Scientist: How can an antibody grip a surface where charged arginines and polar histidines lie beside greasy side chains? That is the problem posed by this helix-turn-helix transcriptional regulator from Deinococcus.

The target, possibly one domain of the protein: MGQIVFKLSEVMRRHGIRQRQLAAIAKVRPAAINALYHGNRERVNVAHLVAILDGLYTLTGHTYTVADLLEYTPAEATET

The starting antibody Fv: VH: QVQLVQSGAEVKKPGSSVKVSCKASGDTFNIKAISWVRQAPGQGLEWMGGIIRILDDANYAPKFQDTVTITADKSTNTVYMEMRSLRSEDTAVYYCASNHKGYYLFLGLEPWGQGTLVTVSS VL: QSALTQPASVSGSPGQSITISCTGTSSDIGYFYYVSWYQQHPGKAPKLMIFDDSKRPSGVSNRFSGSKSGNTASLTISGLQVEDEADYYCSSLDDETGAVVFGGGTKLTVL

Predicted starting complex, target first:
């Protein structure tokens, strides 16, 4: 079965961004950042994705995309 | 260009505190974060902490979390590092450094201040 | 906890190329952590030579190049010059603490 991998934690750790910092700059509730950080959501709020991408741009100067936060992996690509 | 100018050298007694200033001048628009890095005589570089100015959010290495406070004064473009409970092993040159404009956090530091020697002796 | 390990010293002759390594441990790799490199002459503040693993700030010679493979970053200096004699530090994140860490430094001698 294919999977969606949540990549926000990897992007944040690469730059040394803490959850509280991203929540503050994006103006998103800390609980929503935490859920996306850990990939613990069945639904993703599009407005939160925009705010997070804008916040990452403000903090890093790097332009990230939705695909950098949510990556689809088909089942055959995950086989050894 | 941006320049960081630090306060002058200090001689302190054990148990006291020191407050070092770092004033930014020039094109300060790109200064988003300021780090403090120290270097004991003949030793390597040690990151103490930094402040993200837009968030007024200070971050510390664990070793310094209980003894160091980093603050910013936006009206003067000045960042302060205060270290309490000084010991002789805190004798070092203390640098402030800004984010490089192509990298806005603490992993690319340019420019650096001139350094401030803090000597802790009885 | 992992540290960034650098050789204590390296040497080369004018005109040669040298490489300085910076290795994190496999148990503590943040596998996307950016690495930066700093040059420090005696009595001077450090100077940023490389950021984002391989990017040069404006004004840094293209003789300096950075790369990263796995948990090892490398700074390569080509066309070595006497003024390249300095201490060199790598820097990245400590995965456990989220703090910035520096390698122990490498003294480059130009013979």
């Amino acid at each position: 079965m294919g999977q969606i991998v949540f990549k926000l934690s990897e992007v944040m750790r690469r730059h040394g961004i803490r959850q509280r910092q991203l929540a503050a700059i994006a103006k998103v509730r800390p609980a929503a950042i935490n859920a996306l950080y850990h990939g613990n959501r069945e639904r993703v709020n599009v407005a939160h994705l925009v705010a997070i991408l804008d916040g990452l741009y403000t903090l890093t100067g790097h332009t990230y995309t939705v695909a950098d936060l949510l990556e689809y992996t088909p089942a055959e690509a995950t086989e050894t | 260009q941006v320049q960081l100018v630090q306060s002058g050298a200090e001689v302190k007694k054990p148990g006291s505190s020191v407050k070092v200033s770092c004033k930014a001048s020039g094109d300060t628009f790109n200064i988003k974060a300021i780090s403090w890095v120290r270097q004991a005589p003949g030793q390597g570089l040690e990151w103490m902490g930094g402040i993200i100015r837009i968030l007024d959010d200070a971050n510390y290495a664990p070793k310094f979390q209980d003894t160091v406070t980093i603050t910013a004064d936006k009206s003067t473009n000045t960042v302060y590092m205060e270290m309490r409970s000084l010991r002789s092993e805190d004798t070092a040159v203390y640098y402030c450094a800004s984010n490089h404009k192509g990298y806005y956090l603490f992993l690319g530091l340019e420019p650096w201040g001139q350094g401030t020697l803090v000597t802790v002796s009885s | 906890q992992s540290a960034l390990t650098q050789p204590a010293s390296v040497s080369g002759s004018p005109g040669q190329s040298i490489t300085i390594s910076c290795t994190g441990t496999s148990s503590d790799i943040g596998y996307f952590y950016y690495v930066s490199w700093y040059q420090q002459h005696p009595g001077k503040a450090p100077k940023l030579m490389i950021f984002d693993d391989s990017k040069r700030p404006s004004g840094v010679s293209n003789r300096f190049s950075g790369s990263k493979s796995g948990n090892t970053a490398s700074l390569t200096i080509s066309g070595l010059q006497v003024e390249d004699e300095a201490d060199y530090y790598c820097s990245s994140l400590d995965d456990e603490t989220g703090a910035v860490v520096f390698g122990g430094g490498t003294k480059l001698t130009v013979l």

Colleague: The structures here are modeled, so every effect on binding is a prediction too. Numbering is sequential along each chain. Binder residues carry VH or VL, and the rest are the target's.

Initially, VH Ile54 and VH Leu55 lie against Ile25, and VH Leu105 against Ile17 and Leu59. VH Asp57 forms a salt bridge with Arg20, and VL Asp95 with Arg13. Each step is compared with the template, the best design so far.

Scientist: What does VH L107W do in CDR-H3?

Colleague: Predicted affinity falls. The leucine only grazes Arg14, and the tryptophan variant cannot be placed reliably, so crowding is just a guess.

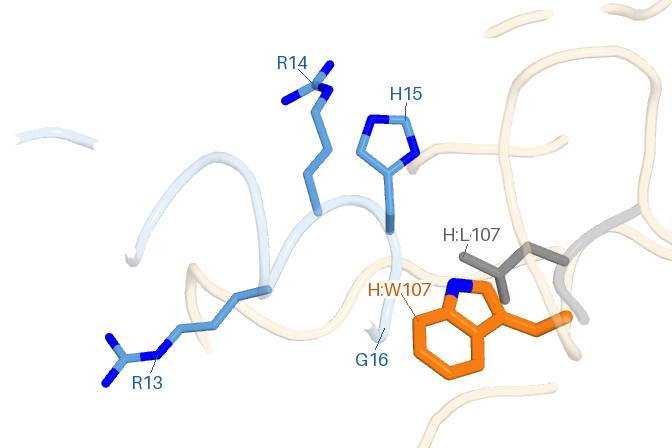
VH L107W near Arg13, Arg14, His15 and Gly16, with the old side chain gray, the new orange and target residues blue. Each close-up shows one of several predicted models, with close polar atoms joined by dashes; the text counts only contacts that most of the models share.

Scientist: And VH L107S with VL F32Y in CDR-L1?

Colleague: Predicted affinity falls again. VL Phe32 rests on Glu10 and hydrogen-bonds to Arg14 through its backbone. The variant's pose is uncertain, and neither change can be blamed alone.

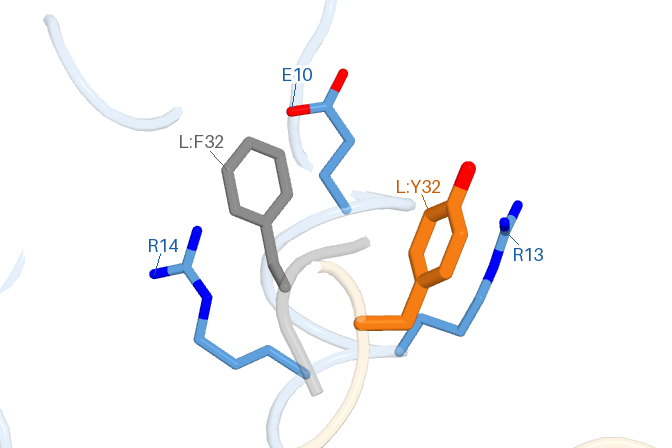
VL F32Y beside Glu10, Arg13 and Arg14.

Scientist: What about VH L55F in CDR-H2 with VL Y34D in CDR-L1?

Colleague: The pair lowers predicted affinity. VH Leu55 touches Gln21, Ala24 and Ile25, while VL Tyr34 covers Arg14 and His15. Aspartate might seem suited to arginine, but no dependable pose shows them pairing.

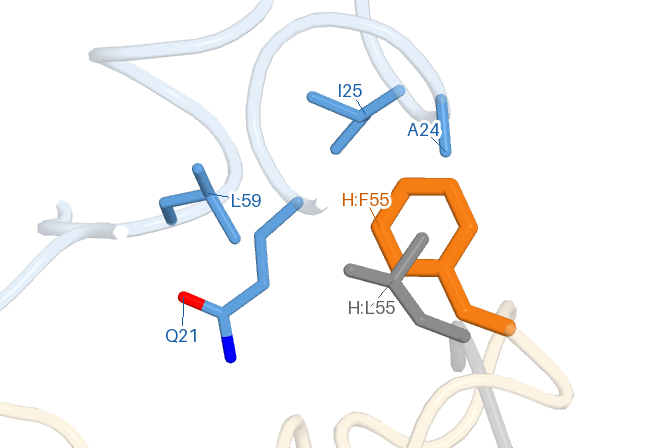
VH L55F with Gln21, Ala24, Ile25 and Leu59.

Scientist: How does VH F29S fare in CDR-H1?

Colleague: Predicted affinity rises sharply, and this becomes the template. Neither residue has a steady target contact. Elsewhere, VH Leu55 reaches Leu59, and hydrogen bonds join the VH Ala58 backbone to Arg20 and VH Asn59 to the Gly16 backbone, though VH Asp57 loses its bond to Gln21. Removing the ring may let neighboring loops settle differently.

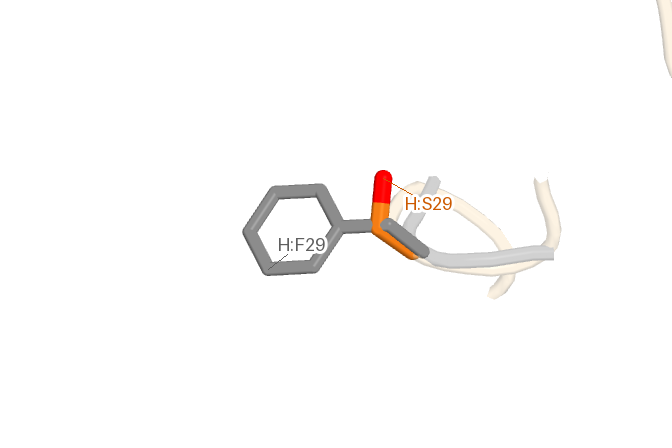
VH F29S, with the old binder laid onto the new pose and no target residue close enough to draw.

Scientist: And VH Y104S in CDR-H3?

Colleague: It brings a fall in predicted affinity. The ring lies against Arg14 and His15, whereas serine hydrogen-bonds to His15 and, backbone to backbone, Thr60. VH Lys32 gains bonds, but the previous step's new contacts disappear. The added bonds apparently cannot repay those losses.

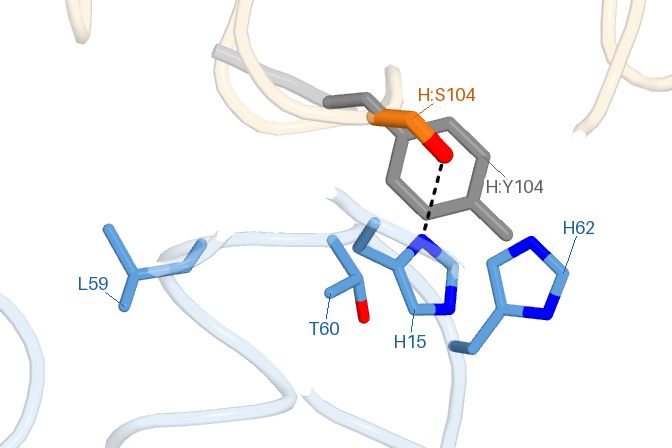
VH Y104S near His15, Leu59, Thr60 and His62, with the old binder laid onto the new pose.

Scientist: Suppose VH Y104S comes with VH L105I?

Colleague: Then predicted affinity falls steeply. Serine again bonds to His15, while VH residue 105 trades His15 and Ile17 for packing and a backbone bond with Leu59. The pose shifts, suggesting that isoleucine's earlier branching seats the loop differently.

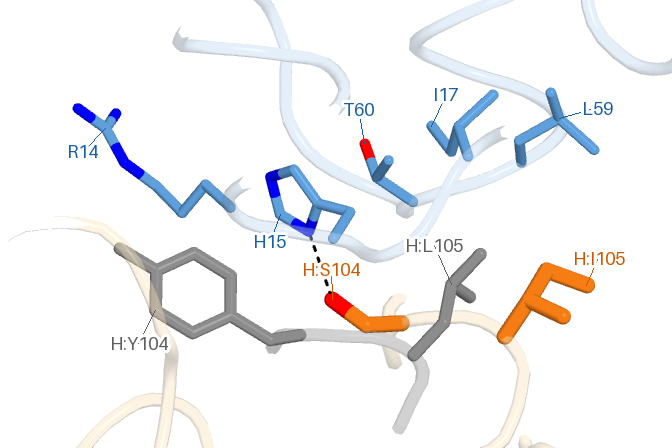
VH Y104S and VH L105I with Arg14, His15, Ile17, Leu59 and Thr60.

Scientist: What if VH L105I accompanies VH I54V in CDR-H2?

Colleague: Predicted affinity falls. The shorter valine only brushes Ile25, VH Ile105 again leaves His15 and Ile17 for Leu59, and VH Tyr104 loses His15. Either change could be responsible.

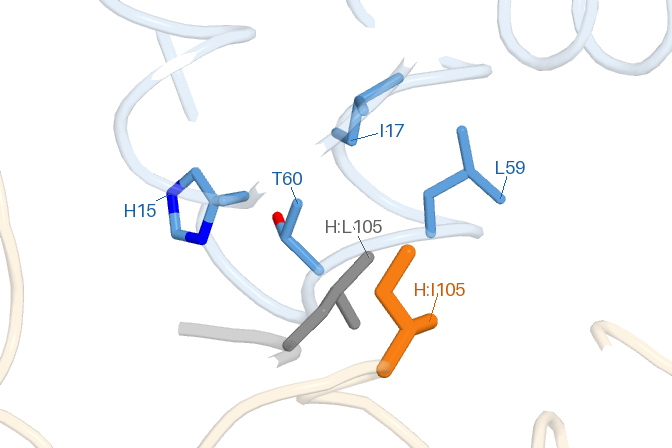
VH L105I among His15, Ile17, Leu59 and Thr60.

Scientist: What happens with VH K32Y in CDR-H1?

Colleague: A large fall in predicted affinity follows. Lysine lies against Thr60. A rigid ring may fit there less well than a flexible chain, but the variant has no trustworthy pose.

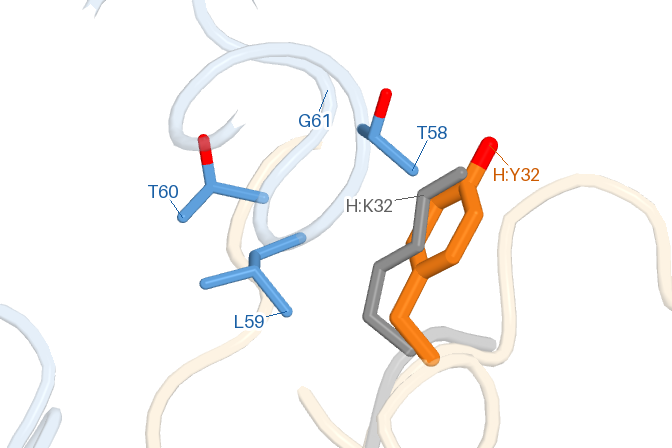
VH K32Y laid onto the earlier pose, near Thr58, Leu59, Thr60 and Gly61.

Scientist: And VH I54F?

Colleague: Predicted affinity drops sharply. Isoleucine meets Ile25, a natural hydrophobic match. Phenylalanine is also hydrophobic, so shape may be the trouble, although its placement is unresolved.

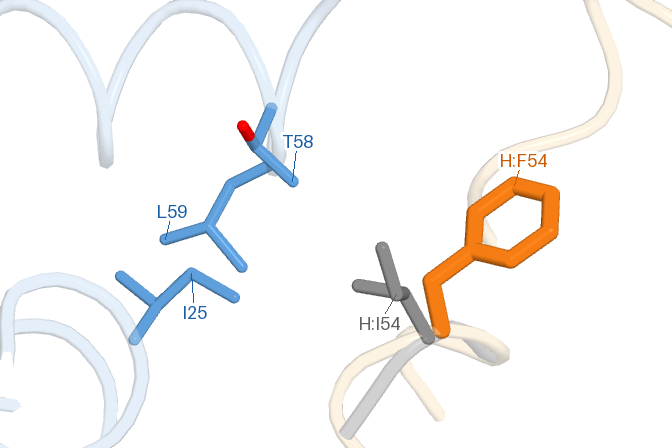
VH I54F laid onto the earlier pose, near Ile25, Thr58 and Leu59.

Scientist: What does VL Y31I do in CDR-L1?

Colleague: Predicted affinity holds about level, and the template stays. Neither residue steadily touches the target here. VH Leu105 gains contact with Thr60, without evident benefit.

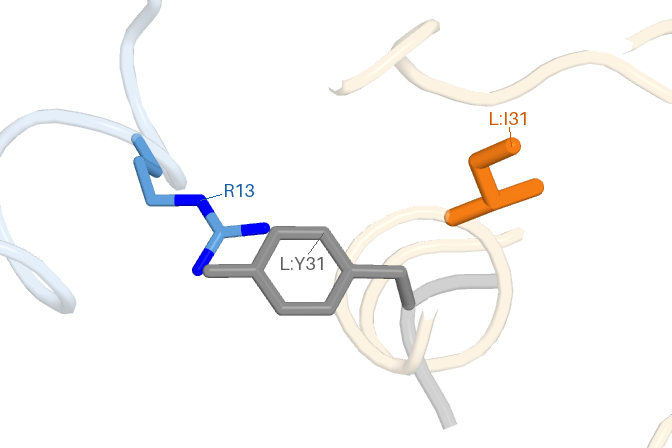
VL Y31I near Arg13.

Scientist: How about VH D56G in CDR-H2?

Colleague: Predicted affinity falls a long way. Neither residue keeps a target contact. VH Asp57 regains its bond to Gln21 and VL Tyr34 loses one to Arg14, which hardly explains so large an effect. Glycine might loosen the loop.

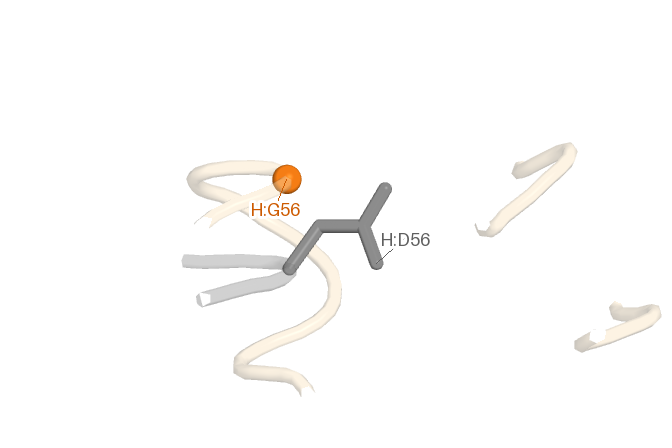
VH D56G, with no target residue close enough to draw.

Scientist: And VH Y103G in CDR-H3?

Colleague: This step raises predicted affinity and gives the next template. Ring packing against His62 gives way to a backbone hydrogen bond with it. VH Leu105 adds a backbone bond to His15 and contact with Thr60, and VH Asp57 bonds to Gln21, although VH Ile52 leaves Gln21 and VH Asn59 loses a bond to Arg20. Glycine perhaps lets the backbone approach more closely.

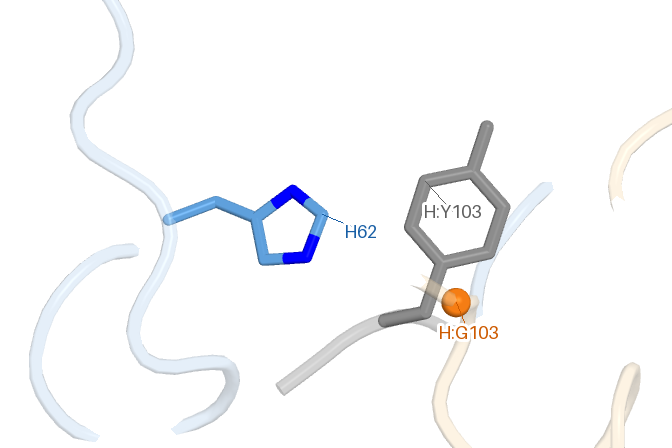
VH Y103G beside His62.

Scientist: What about VL Y34I with VL D95S in CDR-L3?

Colleague: Predicted affinity rises, and both changes enter the template. Isoleucine keeps tyrosine's packing against Arg14 without its hydrogen bond, and serine gives up the Arg13 salt bridge. Those losses don't explain the gain, and neither change can take sole credit.

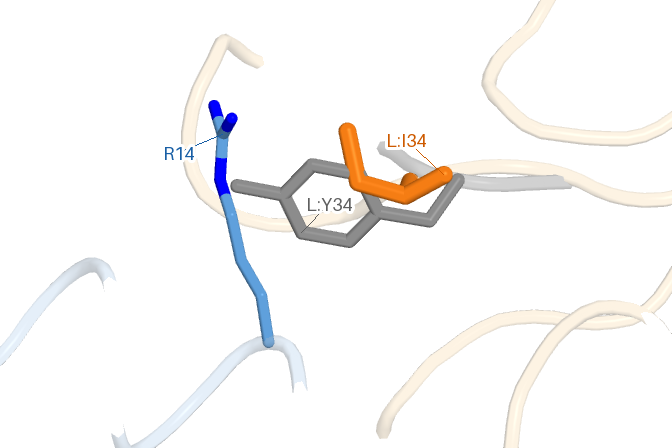
VL Y34I beside Arg14.

Scientist: How does VH N59Y fare in CDR-H2?

Colleague: Predicted affinity falls heavily. Asparagine hydrogen-bonds to Arg18, Gln21 and the Gly16 backbone. Tyrosine probably cannot reproduce that compact amide's network, though no reliable pose confirms this.

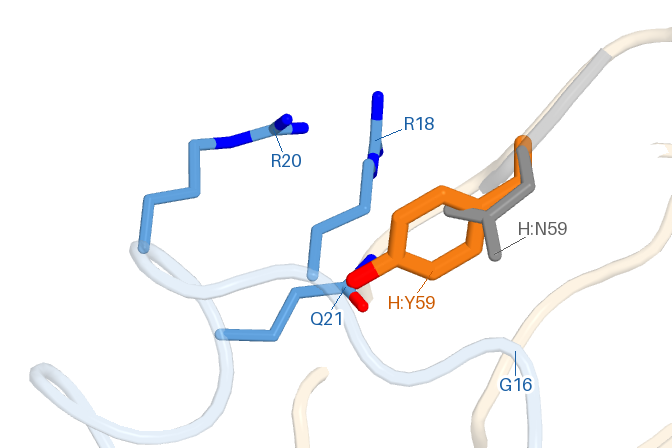
VH N59Y laid onto the earlier pose, near Gly16, Arg18, Arg20 and Gln21.

Scientist: And VH K32N with VH G102W in CDR-H3?

Colleague: Together they lower predicted affinity greatly. Lysine's packing against Leu59 and Thr60 gives way to an asparagine bond with the Thr58 backbone. Glycine grazes His62, while tryptophan merely skims Tyr57, Thr60 and Gly61. The pose shifts, adding some packing but separating VH Leu55 from Leu59 and VH Asn59 from Gly16. Either change might drive that.

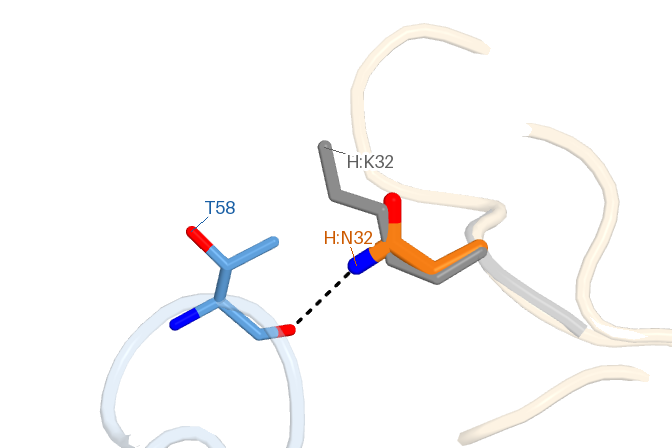
VH K32N near Thr58, with the old binder laid onto the new pose.

Scientist: What does VH L105Q do?

Colleague: Predicted affinity plunges. Leucine nestles against His15, Ile17 and Thr60. A polar amide plausibly suits that patch poorly, but the variant's binding arrangement is uncertain.

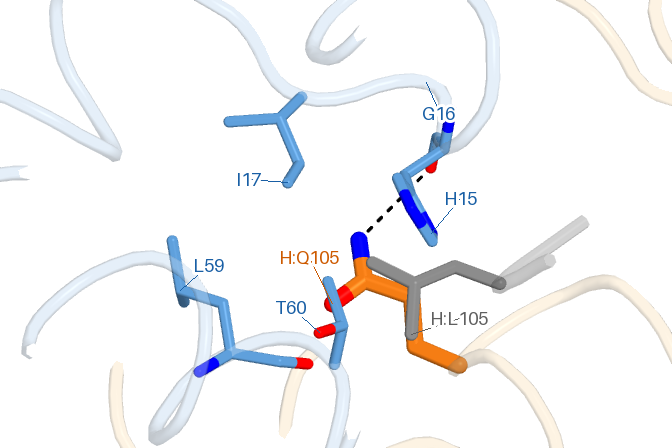
VH L105Q with His15, Gly16, Ile17, Leu59 and Thr60.

Scientist: And VL Y31F?

Colleague: Predicted affinity is essentially unchanged, so the template stands. In this template tyrosine touches Glu10 and bonds to Arg14 through its backbone. Phenylalanine only brushes both, suggesting those contacts contribute little.

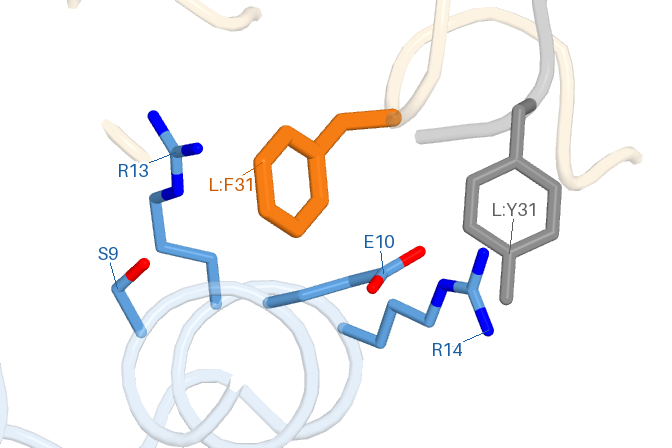
VL Y31F near Ser9, Glu10, Arg13 and Arg14, with the old binder laid onto the new pose.

Scientist: Which design comes out best overall?

Colleague: The one carrying VH F29S, VH Y103G, VL Y34I and VL D95S. Its predicted affinity is far above the starting design's, and its interface is modeled with confidence.

Its sequence: VH: QVQLVQSGAEVKKPGSSVKVSCKASGDTSNIKAISWVRQAPGQGLEWMGGIIRILDDANYAPKFQDTVTITADKSTNTVYMEMRSLRSEDTAVYYCASNHKGGYLFLGLEPWGQGTLVTVSS VL: QSALTQPASVSGSPGQSITISCTGTSSDIGYFYIVSWYQQHPGKAPKLMIFDDSKRPSGVSNRFSGSKSGNTASLTISGLQVEDEADYYCSSLDSETGAVVFGGGTKLTVL

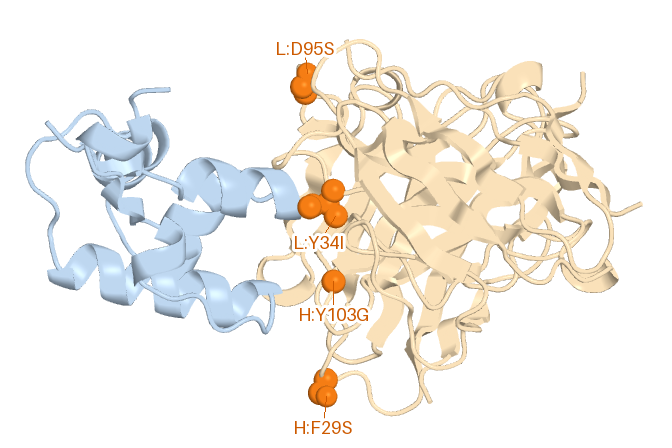
The final complex, with the target pale blue, the binder pale orange and side chains that differ from the start as orange spheres.

Scientist: So what does this target want from a binder?

Colleague: The predictions favor compact polar side chains facing Arg18, Arg20 and Gln21: VH Asp57 for salt bridges and VH Asn59 for hydrogen bonds. Alongside, they favor fitted packing, with VH Leu55 against Ile25 and Leu59, the VH Tyr104 ring against Arg14 and His15, VH Leu105 against His15 and Ile17, and the long VH Lys32 chain against Leu59 and Thr60.

They also favor small residues at VH 29 and VH 103, and VL Ile34 against Arg14 when paired with VL Ser95, so the Arg13 salt bridge looks dispensable. They disfavor aromatic replacements at VH 32, 54, 59 and 107, glycine at VH 56, serine at VH 104 and glutamine at VH 105. In these models, a new hydrogen bond is worth having only if the surrounding interface largely survives.